# A nanobody against a CENP-V/GFA domain

A loop proline marked the site on this target, a CENP-V/GFA domain-containing protein from Alphaproteobacteria. The starting nanobody gathered side chains around its ring and laid its CDR3 loop along the neighbouring strands.

Target sequence: MSEEVTATCLCGAVRISCGKPVGPGGYCHCEDCRKSTGSAFGVNIPFEVGEFRVISGEVGSFTKTADSGNELTRHFCSKCGSPLYGTSPQHPGRVYVKAGIIDQPSLVRPASQSWCQSKVEWSAIDPGLLSYPRGTN

Starting nanobody: EVQLVESGGGLVQPGGSLTLSCAASGFTFSSYVMAWYRQAPGKKRELVAGIDSSGSTYYMDSVKGRFTISRDNAKNSVYLQMNSLRAEDTAVYYCAAFDLKGRRPLAYWGQGTLVTVSS

A model of the two together, with the target as the first chain:
């Protein structure tokens, strides 16, 4: 049995082979992550571009420049709209997959949270997470 | 066929300078993110510097102020100017090209050029 992580959108049209995570990942409370997911936060797991493959399905994208000046391109299923993964020129060898579409949830465990200064009041925070007022870098 | 061909590596004294060049072919160079990575013996390959299609640059902390990445879209080339070289900069340097805005992320790699910083 392989330890390969895979991901699938809501409608099943997009299927992804992610490879092995390169870190535990984290929650992001920034407004862009809230708007792009329709949730109180986004949760992202980092993978290497070289091991990441979209096996099937059509993927749309939207690019926005963050306040830092870095572009972030967010990818979503063209059929059902599921947010899938993000890419950035600042870390061009990395792909950040949304934890919610990962088919093996027991293989990932986000360990930090970023942009806590933008956290909505009604979302619960795991008190054991490493927390940052802004980005984790 | 995609090709990335590095040149400009060599032996240099600490404090010296080198310019690495990467000639690209087989893709639409101007729309790709170009980057330099390096790999020292026994270590994982690490991002050194990147430059996106708009010319915006990124550098790892240890090279900021010493290295400069640039691109010439007319020549399909990317460059890394390395100044104030240190022994820890010794590595094989790889040119990389990334399509990060397309439908699927793609990465292409060159074969590498050796930089040795030694007295």
């Amino acid at each position: 049995m392989s330890e390969e992580v895979t991901a699938t959108c809501l409608c099943g049209a997009v299927r992804i082979s992610c490879g092995k995570p390169v870190g535990p990942g984290g929650y992001c409370h920034c407004e862009d992550c809230r708007k792009s997911t329709g949730s109180a936060f986004g949760v992202n797991i980092p993978f290497e571009v070289g091991e990441f493959r979209v096996i099937s399905g059509e993927v749309g994208s939207f690019t926005k420049t963050a306040d830092s000046g870095n572009e972030l391109t967010r990818h979503f299923c063209s059929k059902c709209g599921s947010p899938l993964y993000g890419t950035s020129p600042q870390h061009p060898g990395r792909v950040y997959v949304k934890a919610g579409i990962i088919d093996q949830p027991s293989l990932v465990r986000p360990a930090s949270q970023s942009w806590c200064q933008s956290k909505v009041e009604w979302s619960a925070i795991d008190p054991g997470l490493l927390s940052y007022p802004r980005g984790t870098n | 066929e995609v090709q990335l061909v590095e040149s400009g590596g060599g032996l240099v004294q600490p404090g010296g300078s080198l310019t690495l060049s990467c000639a690209a072919s087989g893709f639409t160079f101007s729309s790709y993110v170009m980057a330099w990575y390096r790999q020292a013996p026994g270590k994982k390959r690490e991002l050194v510097a990147g430059i996106d299609s708009s010319g915006s640059t990124y550098y790892m902390d240890s090279v900021k102020g010493r290295f400069t990445i640039s691109r010439d879209n007319a020549k399909n080339s990317v460059y890394l100017q390395m100044n104030s070289l240190r022994a820890e900069d010794t590595a094989v340097y790889y040119c990389a090209a990334f399509d990060l805005k397309g439908r699927r992320p793609l990465a292409y790699w060159g074969q590498g050029t050796l930089v040795t910083v030694s007295s």

Every structure, and every judgement of whether a change strengthened or weakened binding, came from computation rather than measurement. Numbering runs sequentially along each chain, not by an antibody scheme. All changes were made in the nanobody, each design being built on and compared with the best so far, the incumbent.

## CDR3 against the proline loop

The first change, L100N, replaced a leucine that rested on the target's Thr87 and that proline, Pro92, and made a backbone hydrogen bond to Thr87. In prediction, the variant seemed to bind far less strongly than the incumbent. No reliable pose emerged; a polar amide probably replaced the nonpolar contact poorly.

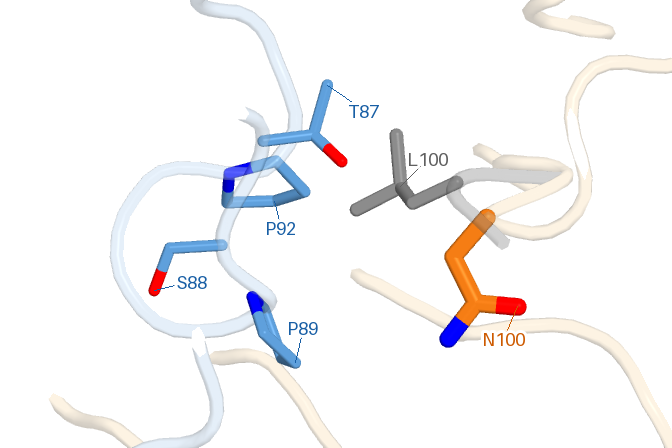
L100N laid onto the earlier pose near target Thr87 and Pro92, with the old side chain gray, the new orange and target residues blue. Dashes in these pictures mark polar contacts in a single prediction; the text counts only contacts that most of the models share.

Next, L100K was paired with D52P, which removed a CDR2 aspartate lying against the target's Pro89. This sequence was predicted to bind far more loosely. Its placement was uncertain, and either a buried lysine charge or a distorted CDR2 could have been responsible.

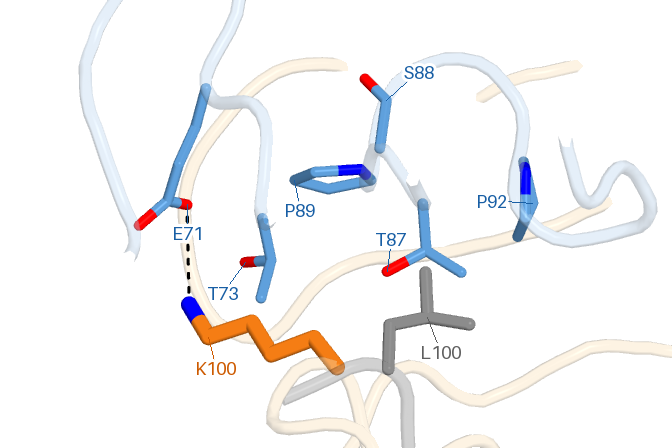
L100K near target Glu71, Thr87 and Pro92.

L100F came with R104N, replacing an arginine that touched the target's Val54 and hydrogen-bonded to the backbone of Val54 and Gly57. The computed consequence was that binding worsened. Without a dependable pose, neither change could be singled out.

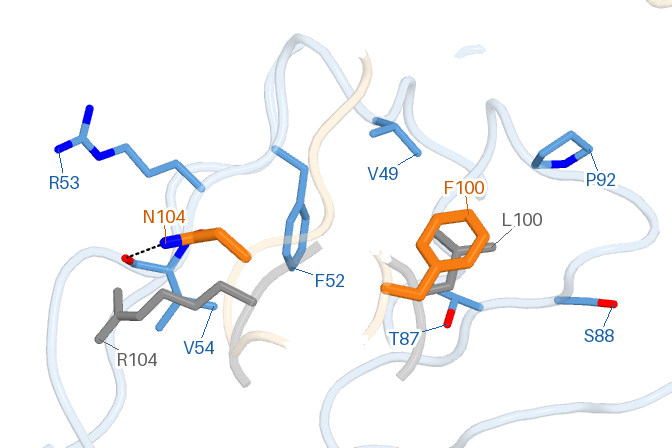
L100F and R104N near target Val54, Thr87 and Pro92.

R104I removed the same arginine, while F98D replaced a ring lying over the target's Pro92 and Gly93. According to the prediction, the pair made the nanobody far worse at holding the target. No clear arrangement resulted. Aspartate is costly to bury and an isoleucine side chain cannot hydrogen-bond, so both may have contributed.

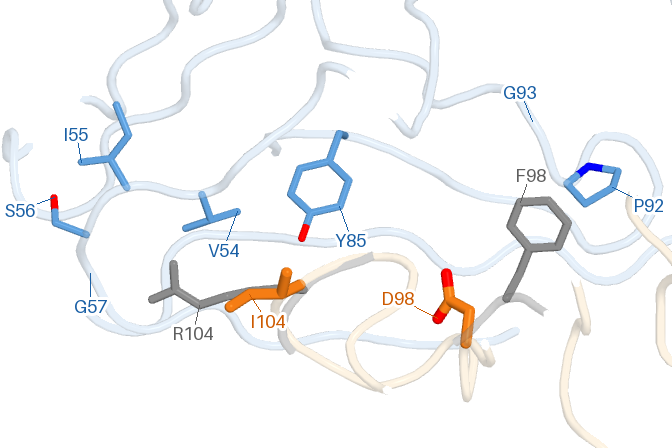
R104I and F98D near target Val54, Gly57, Pro92 and Gly93.

## The CDR2 edge

S56R replaced a serine without steady target contact, and L106S a leucine that only grazed the target's Val49. Following these changes, the target was expected to be bound better, and this design became the incumbent. Arg56 brushed the target's Gly69, and Ser106 still grazed Val49. Elsewhere, the nanobody's Tyr58 met Pro89, its Ala107 met Val49, and its Arg103 bonded to the Gly57 backbone. The benefit may have been indirect, and could not be assigned to either change.

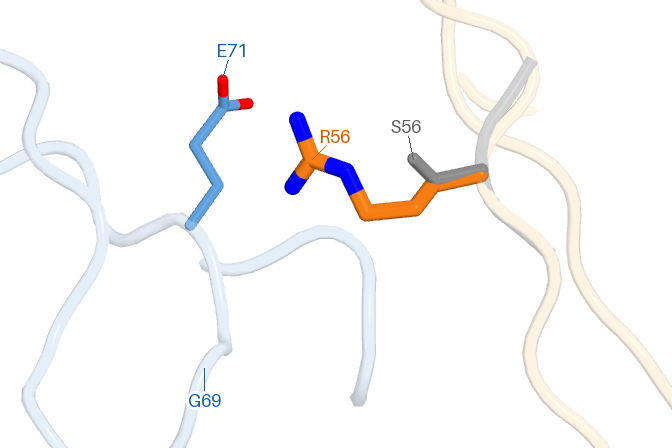
S56R near target Gly69 and Glu71.

D52W replaced the aspartate that touched the target's Pro89 and now lay near the like charge of its Glu71. Here predicted binding suffered greatly. No convincing pose remained, suggesting that tryptophan's bulk outweighed any relief of repulsion.

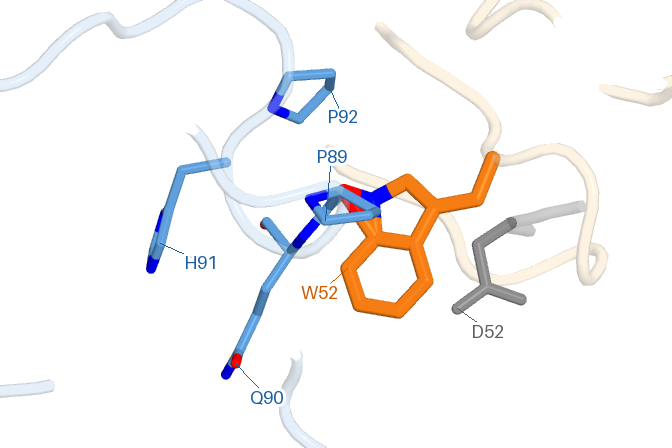
D52W beside target Pro89, Gln90 and Pro92.

## The tip of CDR3

L100N was tried again on the new incumbent, whose leucine still contacted the target's Thr87 and Pro92. The modelled variant appeared to bind less strongly. Asparagine kept the Thr87 contacts and bonded to the target's Ser88 backbone but left Pro92, and the nanobody's Ala107 left Val49. The added bond apparently did not repay the lost packing.

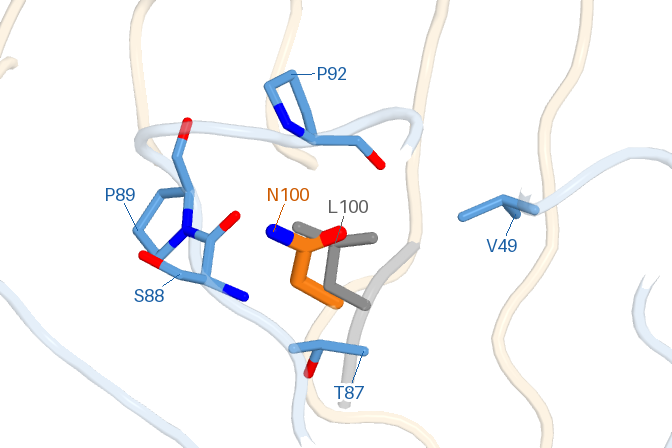
L100N near target Thr87, Ser88 and Pro92.

K101Y replaced a lysine salt-bridged to the target's Glu71, and R103V an arginine bonded to its Gly57 and Tyr85. The sequence containing both was computed to bind more loosely. Tyrosine touched and hydrogen-bonded to Glu71, while valine kept only the backbone bond to Tyr85. Packing on the target's Val95 and Val49 also lapsed. Losing charge pairing, reach or both plausibly explained the decline.

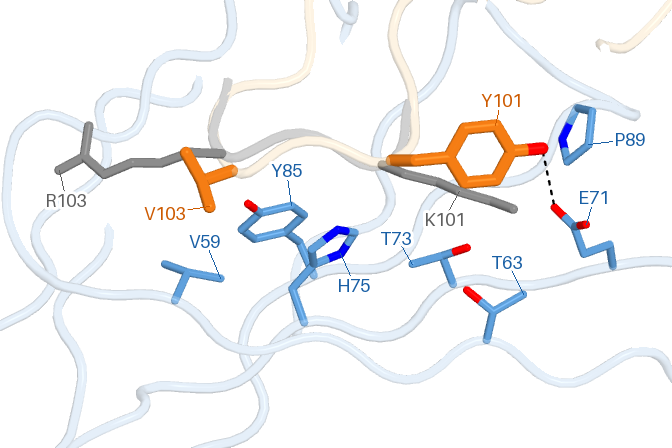
K101Y and R103V near target Val59, Glu71 and Tyr85.

L100F, now alone, put a ring where leucine had met the target's Thr87 and Pro92. As a consequence, predicted binding worsened sharply. The nanobody could not be placed reliably, which suggested that the position required a particular size and shape as well as hydrophobicity.

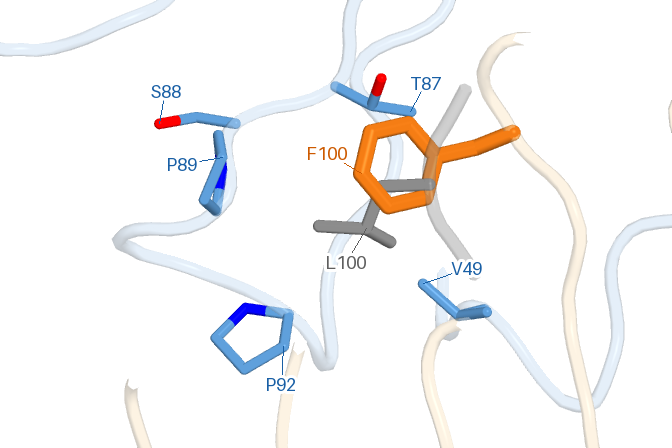
L100F near target Thr87, Pro89 and Pro92.

L100T shortened that leucine, while R103Y replaced the arginine reaching the target's Gly57. By the prediction, these changes made the nanobody worse at holding the target. Both backbone bonds survived, but threonine packed against the target's Ser88 and Pro92, no longer Thr87, and tyrosine traded the Gly57 bond for contact with Val59. The nanobody's Ala107 also left Val49. Any of these losses might have mattered.

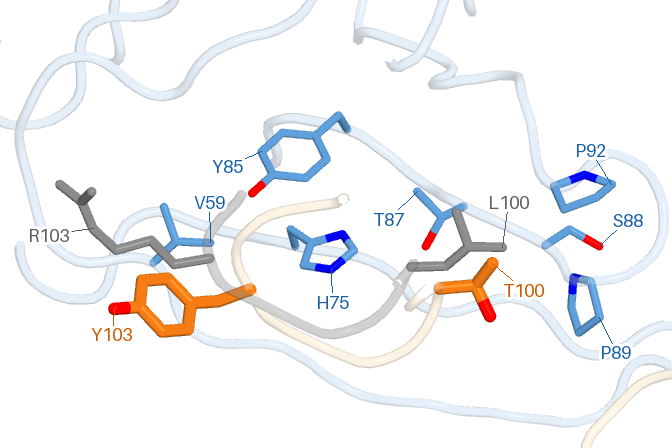
L100T and R103Y near target Val59, Tyr85, Thr87 and Pro92.

## Around the proline ring

F98Y added a hydroxyl to the ring covering the target's Pro92 and Gly93. After this change, the target was expected to be bound worse than by the incumbent. Tyrosine kept both contacts and reached the target's Val49, which the nanobody's Ala107 lost. The hydroxyl may have crowded a nonpolar corner.

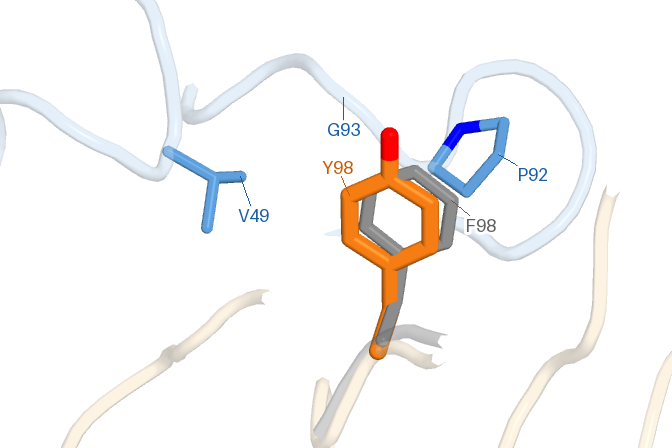
F98Y near target Val49, Pro92 and Gly93.

A35T enlarged an alanine that scarcely reached the target's Pro92, and K101R replaced the lysine paired with its Glu71. With this pair, modelled binding suffered. The salt bridge persisted, threonine met Pro92 and the nanobody's Arg104 met Val54, but its Arg103 lost Gly57 and its Ala107 lost Val49. These mixed shifts gave no clear explanation.

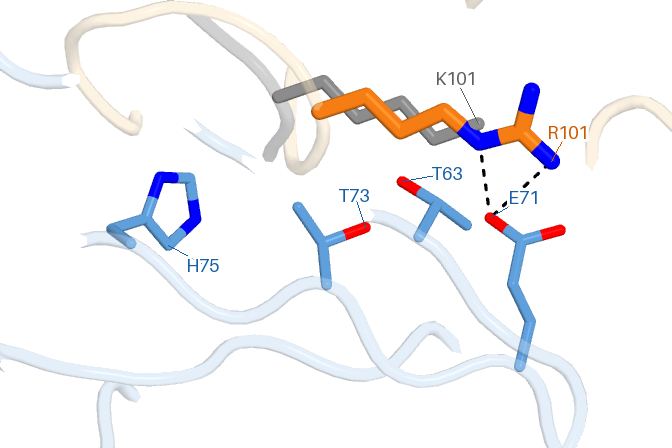
K101R near target Glu71, Thr73 and His75.

V33Y replaced a CDR1 valine resting on the target's Pro89 and Pro92, and S106I the serine skimming its Val49. The variant seemed, by computation, to bind less strongly than the incumbent. Tyrosine kept both prolines and bonded to the Pro89 backbone, while isoleucine stayed peripheral. The nanobody's Leu100 and Arg104 gained packing as its Asp52 and Ala107 lost it, leaving the cause unresolved.

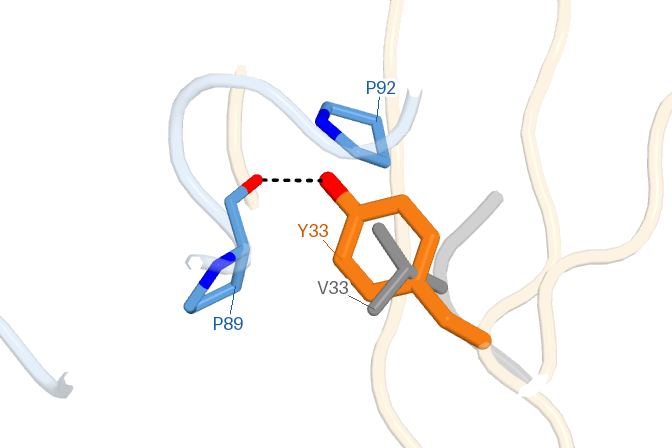
V33Y beside target Pro89 and Pro92.

## The strand edge and the base of CDR3

Y32F altered a residue with no lasting target contact. With it, R104W replaced an arginine that bonded to the target's Val54 backbone but lay near its positive Arg53. This sequence was predicted to bind more tightly and became the incumbent. Tryptophan lay across the target's Phe52, Arg53 and Val54, and the nanobody's Pro105 reached Val49, although its Leu100 lost Thr87 and its Leu47 lost Pro92. Relieved repulsion and broader packing were plausible causes, though Y32F may have contributed.

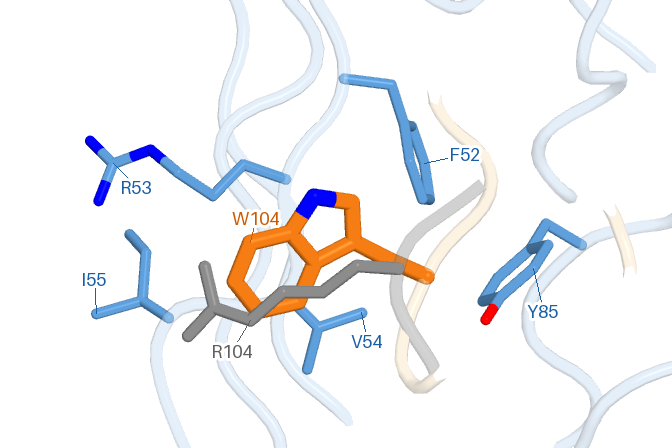
R104W near target Phe52, Arg53 and Val54.

W104Q then replaced the ring spanning those target residues. The computed result was that binding improved, and glutamine was carried forward. It hydrogen-bonded to the target's Phe52 and Val54 backbone while resting on Arg53. The nanobody's Leu100 regained Thr87 and its Arg56 settled on Gly69, though its Val33 left Pro92 and its Pro105 left Val49. A neutral amide probably satisfied the exposed backbone without repelling Arg53.

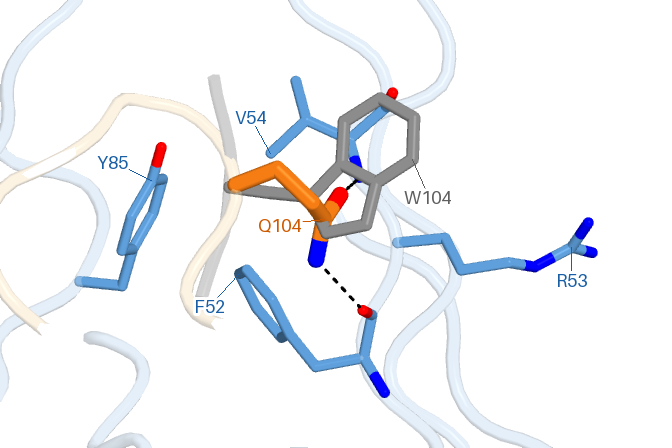
W104Q near target Phe52, Arg53 and Val54.

F98I replaced the ring on the target's Pro92 and Gly93, and R103Y an arginine now touching its Val54 and Val59 and bonded to Gly57 and Tyr85. According to the prediction, the nanobody became far worse at holding the target. Isoleucine lost Gly93, and tyrosine lost Val59 and Tyr85. Despite some new packing elsewhere, backbone bonds to the target's Thr87 and His75 vanished, suggesting that CDR3 had shifted.

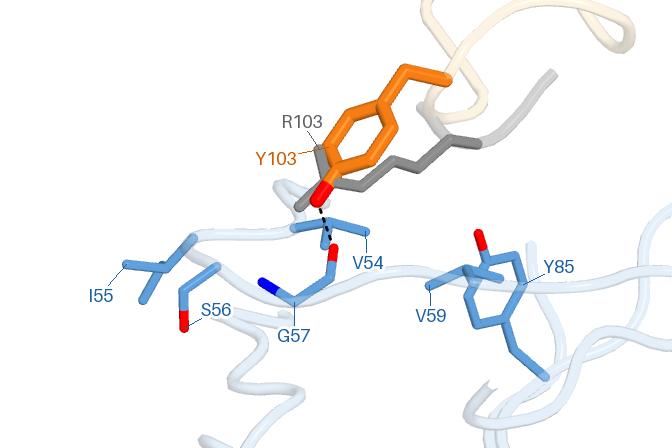
R103Y near target Val54, Gly57, Val59 and Tyr85.

P105G removed a proline nestled among the target's Phe52, Tyr85, Thr87 and Val95. Following this change, the target was expected to be bound far worse. No trustworthy pose was found; glycine presumably emptied the pocket and loosened the loop.

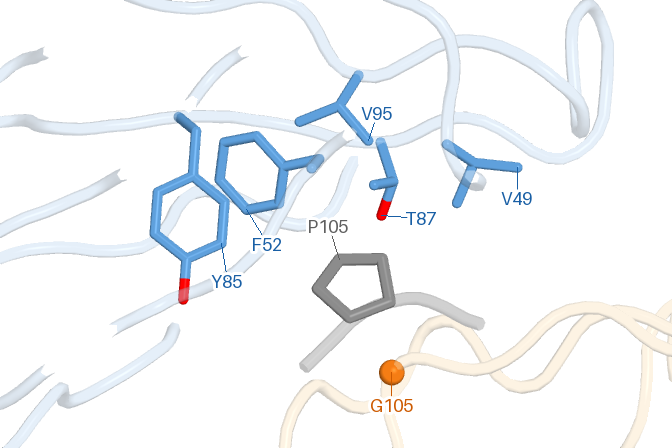
P105G laid onto the earlier pose near target Phe52, Tyr85, Thr87 and Val95.

F98M replaced the ring over the target's Pro92 and Gly93, and S106G the serine at the fringe of its Val49. In this case, predicted binding suffered heavily. Methionine kept only Pro92, while glycine still grazed Val49. Loss of the flat ring, added backbone flexibility or both may have been responsible.

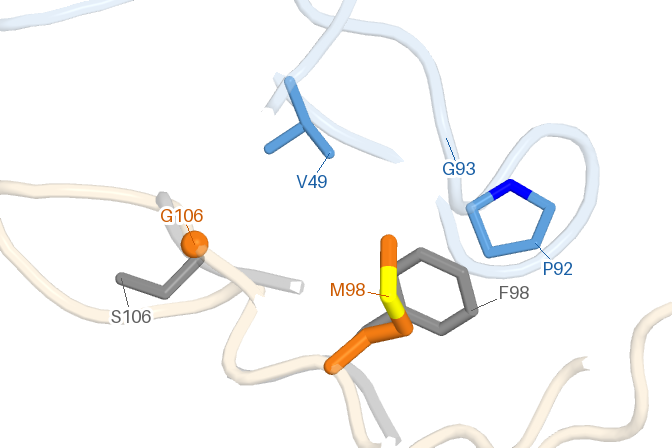
F98M and S106G near target Val49, Pro92 and Gly93.

## The whole interface

The best design carried Y32F, S56R, R104Q and L106S. It was predicted to bind far better than the start, with a confidently modelled interface.

Final nanobody: EVQLVESGGGLVQPGGSLTLSCAASGFTFSSFVMAWYRQAPGKKRELVAGIDSSGRTYYMDSVKGRFTISRDNAKNSVYLQMNSLRAEDTAVYYCAAFDLKGRQPSAYWGQGTLVTVSS

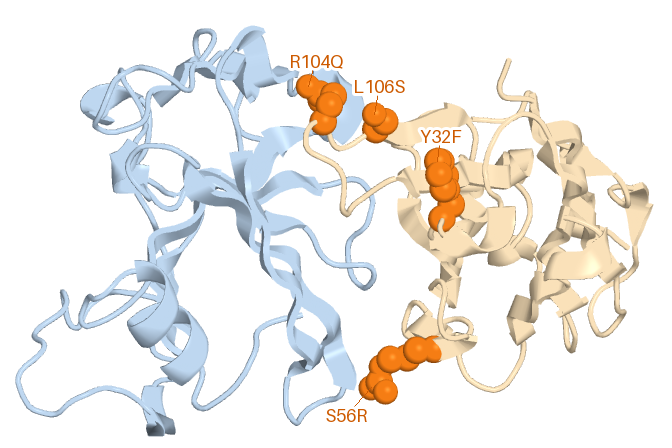
The final complex, with the target pale blue, the nanobody pale orange and side chains differing from the start as orange spheres.

The predictions favored a binder whose CDR3 carried the interface through closely fitted nonpolar residues: Phe98 over the target's Pro92 and Gly93, Leu100 between Thr87 and Pro92, and Pro105 in the pocket by Phe52 and Tyr85. Around these, they favored the binder's Lys101 pairing with Glu71, its Arg103 reaching Gly57, and a neutral Gln104 bonding to the backbone beside Arg53, with CDR3 backbone bonds to His75, Tyr85 and Thr87 intact. Compact residues at binder positions 33 and 52 suited the target's Pro89, while Arg56 and Ser106 were supported only as a pair. The predictions disfavored polar or aromatic replacements at 100, every tested substitute at 98, tryptophan at 52 and glycine at 105.